Substitutions in a nanobody against the ATPase CcmA

Target, the cytochrome c biogenesis heme-transporting ATPase CcmA from a Gammaproteobacteria bacterium: MNEGLTAEALELWRGNRRLLAGVSFSAAPGSIVHITGRNGVGKTTLLRVMCGLTRPESGQVLWRGRRIEADAGAFHSELAWLGHREGLRPELTARENLELARRLQGREAGNAAADLEKAGIGHLVDLAVRAFSAGQKRRVALLRVFSSGASLWLLDEPFANLDADGRDWGLARVREHTAAGGVCILSTHLDLDGDDVVKVNLSS

Starting binder, a nanobody (VHH) of 116 residues: QVQLQESGGGLVQPGGSLRLSCAASGDVDDITEIGWYRQSPGKQRELVATIMAFGNTAHVYSVKGRFTISRENAKNAWYLQMNSLKPEDTGVYYCHALSNLTPDSWGQGTQVTVSS

Folding the sequences together gives this model.
Amino acid sequence: MNEGLTAEALELWRGNRRLLAGVSFSAAPGSIVHITGRNGVGKTTLLRVMCGLTRPESGQVLWRGRRIEADAGAFHSELAWLGHREGLRPELTARENLELARRLQGREAGNAAADLEKAGIGHLVDLAVRAFSAGQKRRVALLRVFSSGASLWLLDEPFANLDADGRDWGLARVREHTAAGGVCILSTHLDLDGDDVVKVNLSS
Amino acid sequence: QVQLQESGGGLVQPGGSLRLSCAASGDVDDITEIGWYRQSPGKQRELVATIMAFGNTAHVYSVKGRFTISRENAKNAWYLQMNSLKPEDTGVYYCHALSNLTPDSWGQGTQVTVSS
């Protein structure tokens, strides 16, 4: 029985340009699926199709053997998404942004201060996010994913704007997630190696 | 770019109801989250309620049980149903869109006045 995410023959055109050309792969628990390819080839489009924000012209996405459209609420309750933009409310503090995210996920209040401390920005907990650097904003956005309790992570360039320490921190959290049986599918220009990494290359 | 237009504001007596609408146009498929903010006289704009593209909602405690945020998918429209209105709910209400690829967007606002 399939315990992860399966993409089956995904087809999508933008005008007369074929962005997804029969894309198929499986993302098993315990693995990191690294979507590779040059900018503009369709990586963001594929991630949006897998999270249900964009409908493919044909093919399907299955989560644990069921089409994601068959019970979208159940699928989305197990999903954490990080896109190109952070999705933070600039007038709210880091604490307020994290607590809002937990409420949107249907969860009780967490310990935002402890989470921010572990992310190396605990001193910023009660400052409005508008004052943050791009890297600090990315760390807060990643914390929403890491603290979500979601089994499936779909991450579009999650390490953008992070220094080396931030990238190491983020990758360690991704590996911790998959080691615990989670699924992570991500795009990144960072070279990822290891027996736990499955590459899916989108050709031109 | 997303463009937002609010409507439905007005003058209402305490205890009354209003339904605010937010209509979106432009890159609407890029929207990941819609929020309603209010700006009371002399105060900063504050988040009141929010709804994700996936349907999850959150409300601030002061309006919980009185306000309900919802979405009408077919029209790219979002609503804030405001019941049991109080004078402290008076202010300009703004619709705000968070998007994946494009910058955030704000509507121009709609005035809500709760007064006897």
């Amino acid at each position: 029985m399939n315990e992860g995410l399966t993409a089956e023959a995904l087809e999508l055109w933008r005008g007369n340009r074929r962005l997804l050309a029969g894309v198929s792969f499986s993302a098993a628990p315990g693995s990191i699926v690294h979507i590779t390819g040059r900018n503009g080839v369709g990586k963001t489009t594929l991630l949006r199709v897998m999270c249900g924000l964009t409908r493919p012209e044909s093919g399907q996405v299955l989560w644990r053997g069921r089409r994601i459209e068959a019970d979208a609420g159940a699928f989305h309750s197990e999903l954490a998404w990080l896109g190109h933009r952070e999705g933070l409310r600039p007038e709210l503090t880091a604490r307020e942004n994290l607590e809002l995210a937990r409420r949107l996920q249907g969860r009780e209040a967490g310990n935002a201060a402890a989470d921010l401390e572990k992310a190396g920005i605990g001193h910023l907990v009660d400052l409005a996010v508008r004052a943050f650097s791009a890297g600090q904003k990315r760390r807060v956005a990643l914390l929403r994913v890491f603290s979500s309790g979601a089994s499936l992570w779909l991450l579009d360039e999650p390490f953008a704007n992070l220094d080396a320490d931030g990238r190491d921190w983020g990758l360690a959290r991704v590996r911790e997630h998959t080691a615990a049986g989670g699924v992570c599918i991500l795009s990144t220009h960072l070279d990822l190696d290891g027996d736990d990494v499955v590459k899916v290359n989108l050709s031109s | 770019q997303v463009q937002l237009q609010e409507s439905g504001g007005g003058l209402v007596q305490p205890g009354g109801s209003l339904r605010l609408s937010c209509a979106a146009s432009g890159d609407v498929d890029d929207i990941t989250e819609i929020g309603w903010y209010r700006q009371s006289p002399g105060k900063q704009r504050e988040l009141v309620a929010t709804i994700m593209a996936f349907g999850n909602t959150a409300h601030v405690y002061s309006v919980k049980g009185r306000f309900t945020i919802s979405r009408e998918n077919a029209k790219n429209a979002w609503y804030l149903q405001m019941n049991s209105l109080k004078p402290e709910d008076t202010g300009v209400y703004y619709c705000h869109a968070l998007s994946n690829l494009t910058p955030d967007s704000w509507g121009q606002g709609t005035q809500v006045t709760v007064s006897s």

The site centred on a target loop running from Gly83 to Leu92, which carried Arg89. In the starting model, binder Glu33 formed a salt bridge with this arginine, binder Tyr37, Thr50 and His96 hydrogen-bonded to it, and binder Leu47 and Leu98 lay against it. The binder's CDR3 followed the loop at target His84 and Arg85. CDR2 met a target helix bearing Leu100, Arg103 and Leu104, and also reached target Leu53, His76 and Leu79.

All structures and binding outcomes here were predictions, with no experimental measurements behind them. Residues were numbered sequentially along each chain, not by an antibody scheme. Each round made one substitution in the reference, meaning the best design up to that point.

Round 1. Gly35Thr added a side chain in CDR1, where the glycine had only grazed target Arg89. The substitution was expected to weaken the complex, and the starting design remained the reference. The threonine hydrogen-bonded to Arg89, but binder Tyr37 and His96 lost their bonds to it, and Tyr37 also stopped packing against it. The new bond apparently came at the cost of a better arrangement around the arginine.

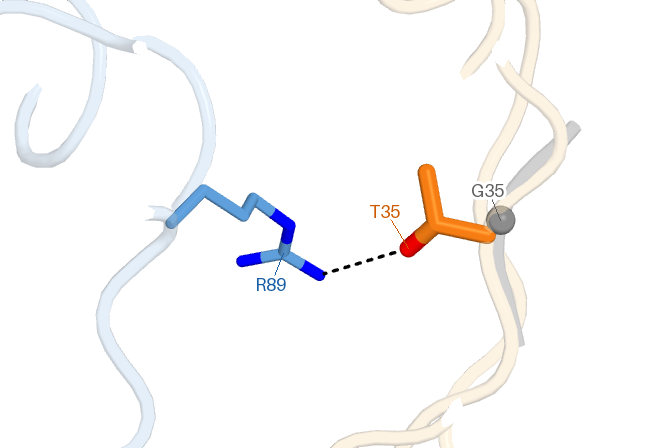
Gly35Thr beside target Arg89, with the old residue in gray, the new one in orange and the target's residues in blue. In every panel, a dashed line is a polar contact in that particular model; some don't hold up in repeat predictions, and the text doesn't count them.

Round 2. Leu98Trp replaced a CDR3 leucine that rested on target Gly87 and Arg89. This variant was predicted to bind far worse and was dropped. It could not be placed on the target with confidence, so its contacts were unknown. The indole may have been too large for a position so close to the target loop.

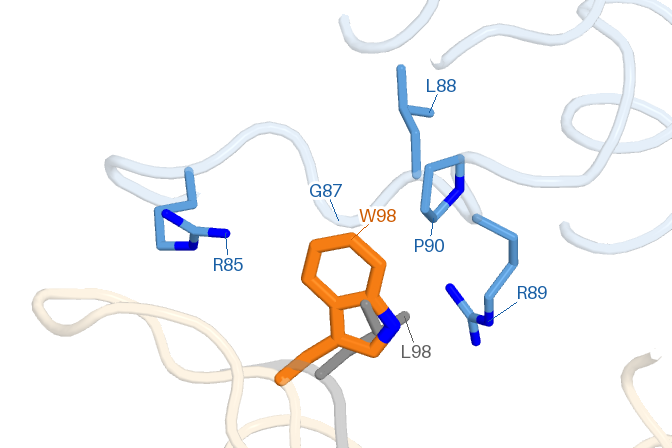
Leu98Trp with target Arg85, Gly87, Leu88, Arg89 and Pro90.

Round 3. Ala53Leu enlarged a CDR2 alanine in marginal contact with target Leu53. Introducing it lowered predicted binding, so the alanine stayed. The new side chain did pack against target Leu53, and no other contact changed. The contacts did not explain the decline, but added hydrophobic contact was evidently not enough in itself.

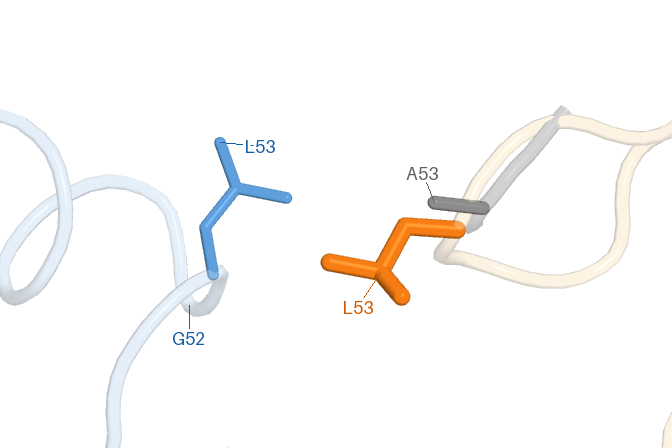
Ala53Leu with target Gly52 and Leu53.

Round 4. Met52Phe exchanged a CDR2 methionine lying against target Leu104 for an aromatic residue. Modelled binding deteriorated sharply, and the reference was unchanged. The phenylalanine still met Leu104, and binder Leu101 gained contact with target Thr44, so no lost contact accounted for the result. Possibly the rigid ring fitted poorly where a flexible methionine could adapt.

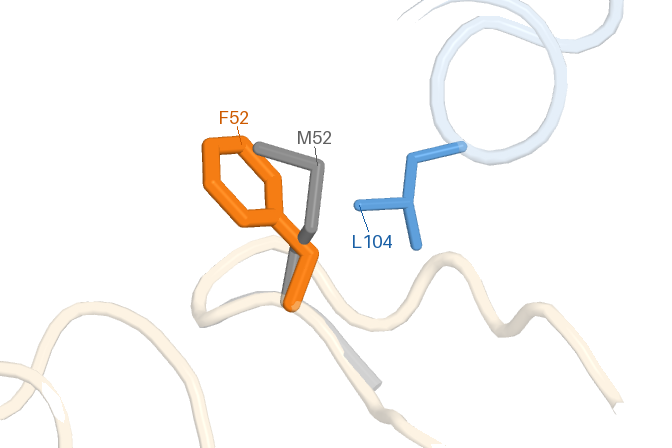
Met52Phe with target Leu104.

Round 5. Pro103Thr altered a CDR3 proline that only brushed target Arg85. With this substitution, computed binding went down, and the proline was kept. The threonine touched Arg85 just as lightly, but binder Asn100 and Leu101 lost their contacts with target His84, and binder Tyr37 no longer packed against target Arg89. Because proline restricts the backbone, it probably helped by holding CDR3 in shape.

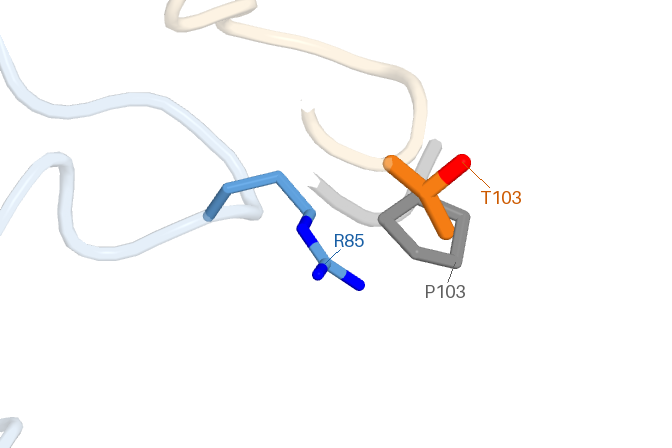
Pro103Thr with target Arg85.

Round 6. Asn56Ile replaced a CDR2 asparagine that leaned on target Leu104 and hydrogen-bonded to its backbone. The change was expected to weaken the complex and was not retained. The isoleucine made no lasting contact with the target. Binder Thr57 took over the bond and the packing at Leu104, and binder His59 reached target Leu100, while binder Tyr37 lost its packing against target Arg89. An isoleucine side chain cannot hydrogen-bond, and the rearrangement seemed not to make up for that.

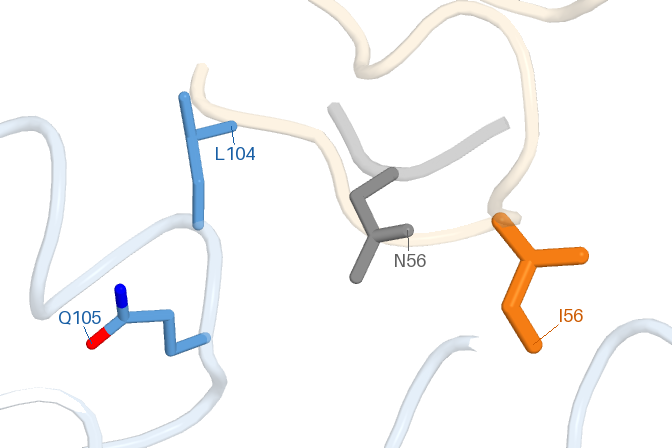
Asn56Ile with target Leu104 and Gln105.

Round 7. Asn100Glu put a negative charge in CDR3, where the asparagine had hydrogen-bonded to the backbone of target His84 and paired main chain to main chain with target Arg85. The variant was predicted to bind worse and was set aside. The glutamate kept the His84 bond and packed against target Gly83 and His84. Its pairing with Arg85 disappeared, although that residue gained a bond from the backbone of binder Ser99 and a salt bridge with binder Asp104. The new carboxylate also sat near target Asp156, and repulsion plausibly outweighed the gains.

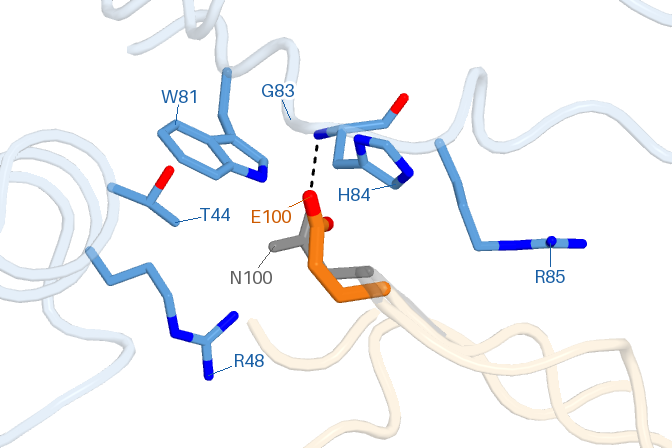
Asn100Glu with target Thr44, Arg48, Trp81, Gly83, His84 and Arg85.

Round 8. Thr50Leu changed a CDR2 threonine that hydrogen-bonded to target Arg89 and nestled against target Leu100 and Leu104. Introducing it lowered predicted binding greatly, and the threonine stayed. The leucine touched the same residues but offered no hydrogen bond. Threonine likely suited this boundary between charged and nonpolar surface by supplying a hydroxyl and a methyl in little space.

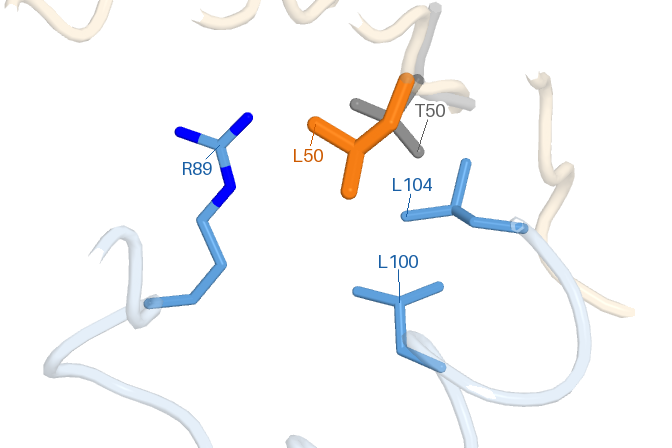
Thr50Leu with target Arg89, Leu100 and Leu104.

Round 9. Gly35Gln placed a long polar side chain at the CDR1 glycine that lay just within reach of target Arg89. Modelled binding deteriorated severely, and the glycine was kept. No reliable bound arrangement emerged. Together with round 1, this suggested that the residues surrounding Arg89 left little room for a side chain here, even one able to hydrogen-bond.

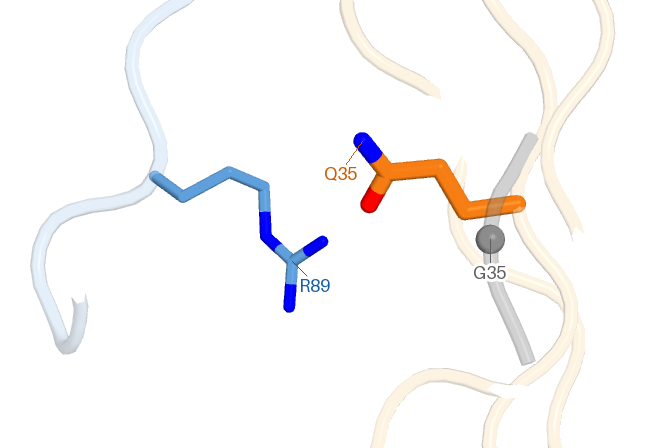
Gly35Gln with target Arg89.

Round 10. Phe54Leu removed a CDR2 ring that lay against target Leu53, His76 and Leu79. With the substitution, computed binding went down, leaving the reference as it was. The leucine still met Leu53 and His76, and its backbone hydrogen-bonded to His76, but it did not reach Leu79. The smaller side chain probably covered this patch less completely.

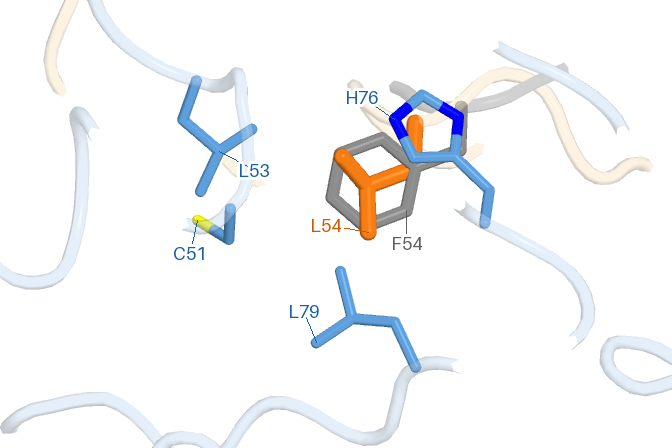
Phe54Leu with target Cys51, Leu53, His76 and Leu79.

Round 11. Thr57Asn swapped a CDR2 threonine that skimmed target Arg103 and Leu104. It was expected to leave the strength of the complex about unchanged, and it was not carried forward. The asparagine found no stable partner on the target. Binder Tyr61 gained packing against target Leu100, while binder Tyr37 lost packing against target Arg89. The side chain at this position seemed to contribute little.

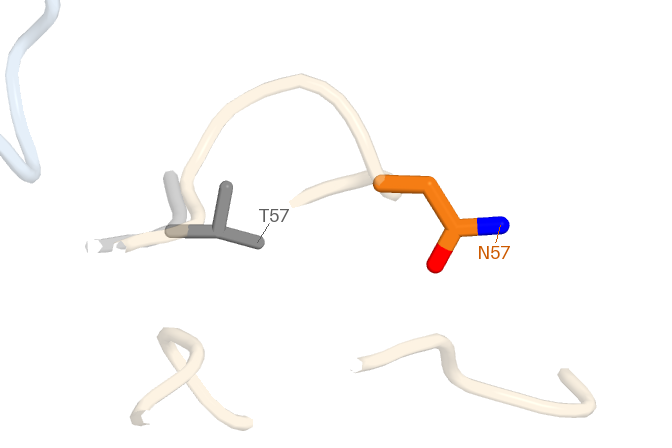
Thr57Asn, with the old binder laid onto the new pose and no target residue close enough to be drawn.

Round 12. Leu101Val shortened a CDR3 leucine that rested on target His84. This variant was predicted to bind worse and was dropped. The valine left His84 and made only glancing contact with target Arg85, and binder Asn100 lost its bond to the His84 backbone. The reach of leucine may have helped to seat its neighbour as well as itself.

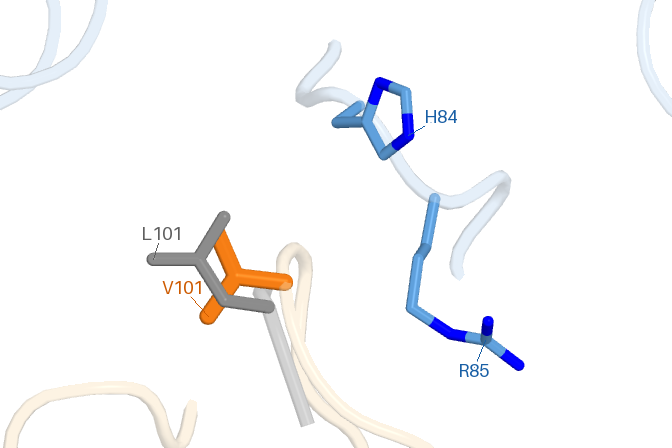
Leu101Val with target His84 and Arg85.

Round 13. Ala53Phe put an aromatic ring on the CDR2 alanine that scarcely met target Leu53. Introducing it raised predicted binding, and the variant became the reference. The ring packed against target Gly52, Leu53 and Trp81. Target Leu53 also gained contact with binder Thr32 and lost it with binder Phe54. The leucine of round 3 had engaged only Leu53, so the benefit probably came from a broad, flat side chain that could extend to the glycine and the tryptophan.

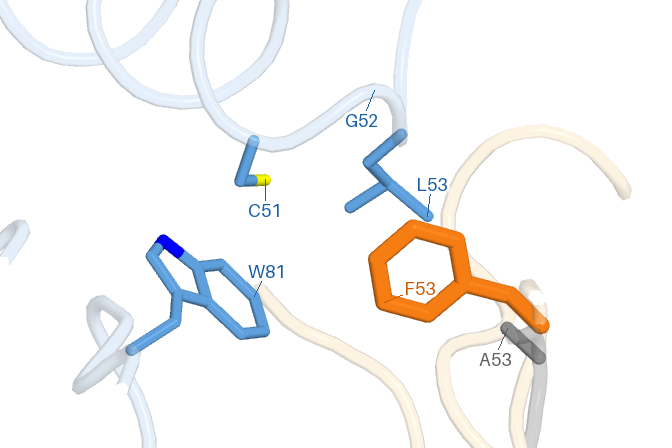
Ala53Phe with target Cys51, Gly52, Leu53 and Trp81.

Round 14. Ala58Val, made with Ala53Phe in place, enlarged a CDR2 alanine that sat against target Leu104. Modelled binding improved, and the design with both substitutions became the reference. The valine contacted target Leu100, Arg103 and Leu104. Elsewhere, binder Pro103 settled against target Arg85, and binder Asn56 lost its packing against Leu104. The added methyl groups likely filled spare room along the helix, whose leucines and arginine stem offered nonpolar surface.

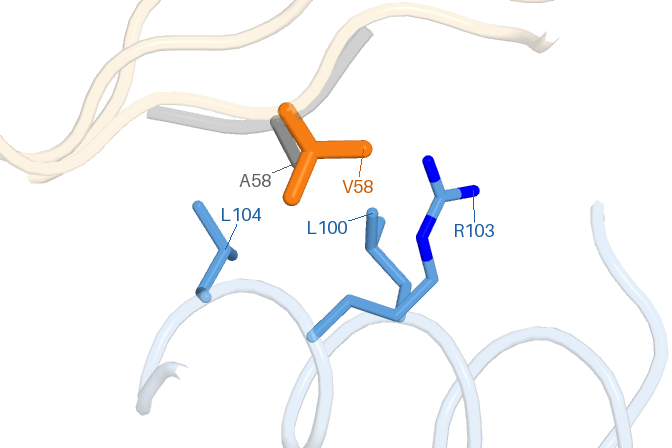
Ala58Val with target Leu100, Arg103 and Leu104.

Round 15. Leu101Phe enlarged the CDR3 leucine that lay against target His84. With this substitution, computed binding went down steeply, and the leucine was kept. The ring left His84 for target Thr44, Arg48, Leu53 and Trp81, and binder Asn100 gained a main-chain bond with His84. However, binder Phe53 lost contact with target Gly52 and Trp81, and the backbone of binder Asp29 lost its bond to target Arg48. The new ring appeared to compete with Phe53 for the same surface. Read alongside round 12, this pointed to leucine as the best-fitting size tried.

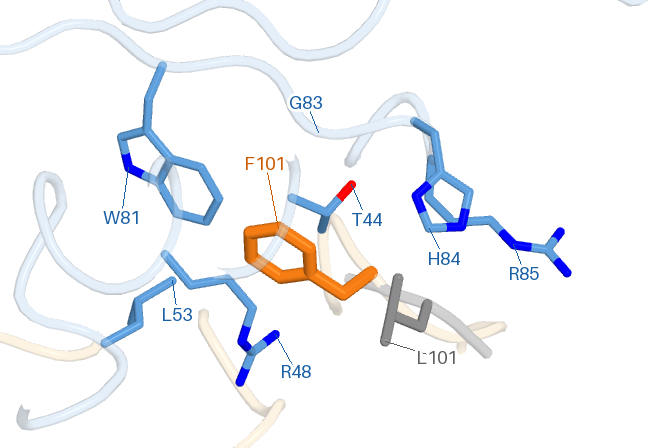
Leu101Phe with target Thr44, Arg48, Leu53, Trp81 and His84.

Round 16. Phe54Leu was repeated in the reference carrying Ala53Phe and Ala58Val, where binder Phe54 packed only against target His76. It was expected to leave the complex about as strong, and it was not adopted. The leucine met target Phe75 and His76, and binder Asn56 also reached His76. The contrast with round 10 suggested that the ring at binder position 54 mattered less once binder Phe53 covered target Leu53.

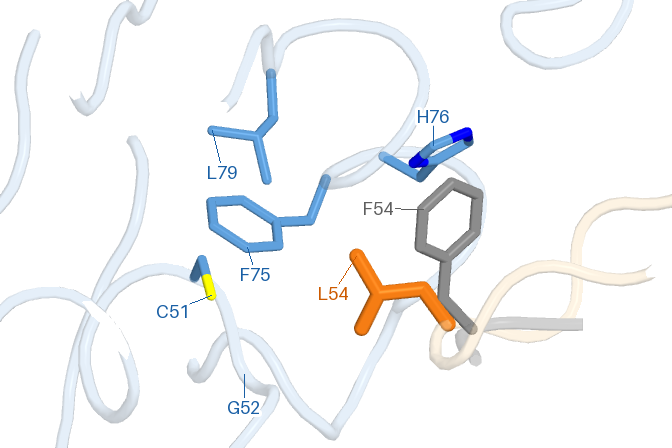
Phe54Leu with target Cys51, Gly52, Phe75, His76 and Leu79.

The best design overall carried Ala53Phe and Ala58Val. It was predicted to bind far better than the starting nanobody, and its interface was modelled with confidence.

Final binder: QVQLQESGGGLVQPGGSLRLSCAASGDVDDITEIGWYRQSPGKQRELVATIMFFGNTVHVYSVKGRFTISRENAKNAWYLQMNSLKPEDTGVYYCHALSNLTPDSWGQGTQVTVSS

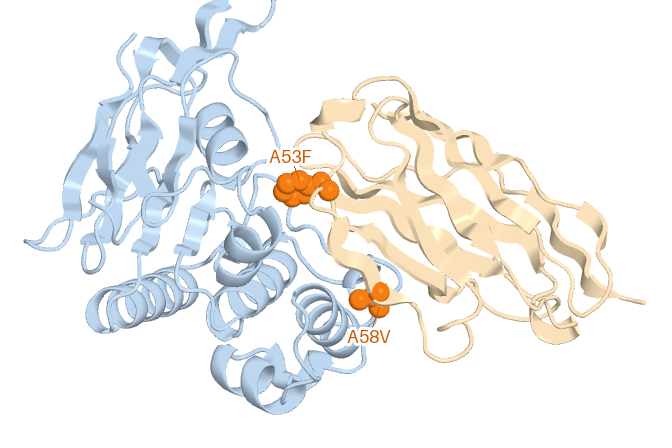
The whole final complex, with the target in pale blue, the binder in pale orange and the side chains that differ from the start as orange spheres.

Against this target, the predictions favored an undisturbed polar cradle for target Arg89. It consisted of an acid at binder position 33 and hydrogen-bonding side chains at 37, 50 and 96, flanked by leucines at 47 and 98, with glycine at 35 apparently leaving room. Of these positions, only 35, 50 and 98 were varied, so the case for the others rested on their contacts. Along target His84 and Arg85, the preferred binder residues were a neutral Asn100, a medium-sized Leu101 and a rigid Pro103.

The predicted gains came from fitting nonpolar side chains to the surfaces beside that loop. An aromatic ring at binder position 53 covered target Gly52, Leu53 and Trp81, and in the final model also Cys51 and His76. Valine at binder position 58 fitted the target helix at Leu100, Arg103 and Leu104, supported by the binder's flexible Met52 and by its Asn56, which bonded to the target backbone. Binder position 57 tolerated asparagine, and position 54 tolerated leucine only in the improved design.

The predictions argued against crowding target Arg89, trading hydrogen bonds at binder 50 or 56 for hydrophobic bulk, placing an acid near target Asp156, and putting aromatic rings at binder 52, 98 or 101. Added contacts alone were a poor guide, since several variants gained them, disturbed existing ones and were predicted to bind worse.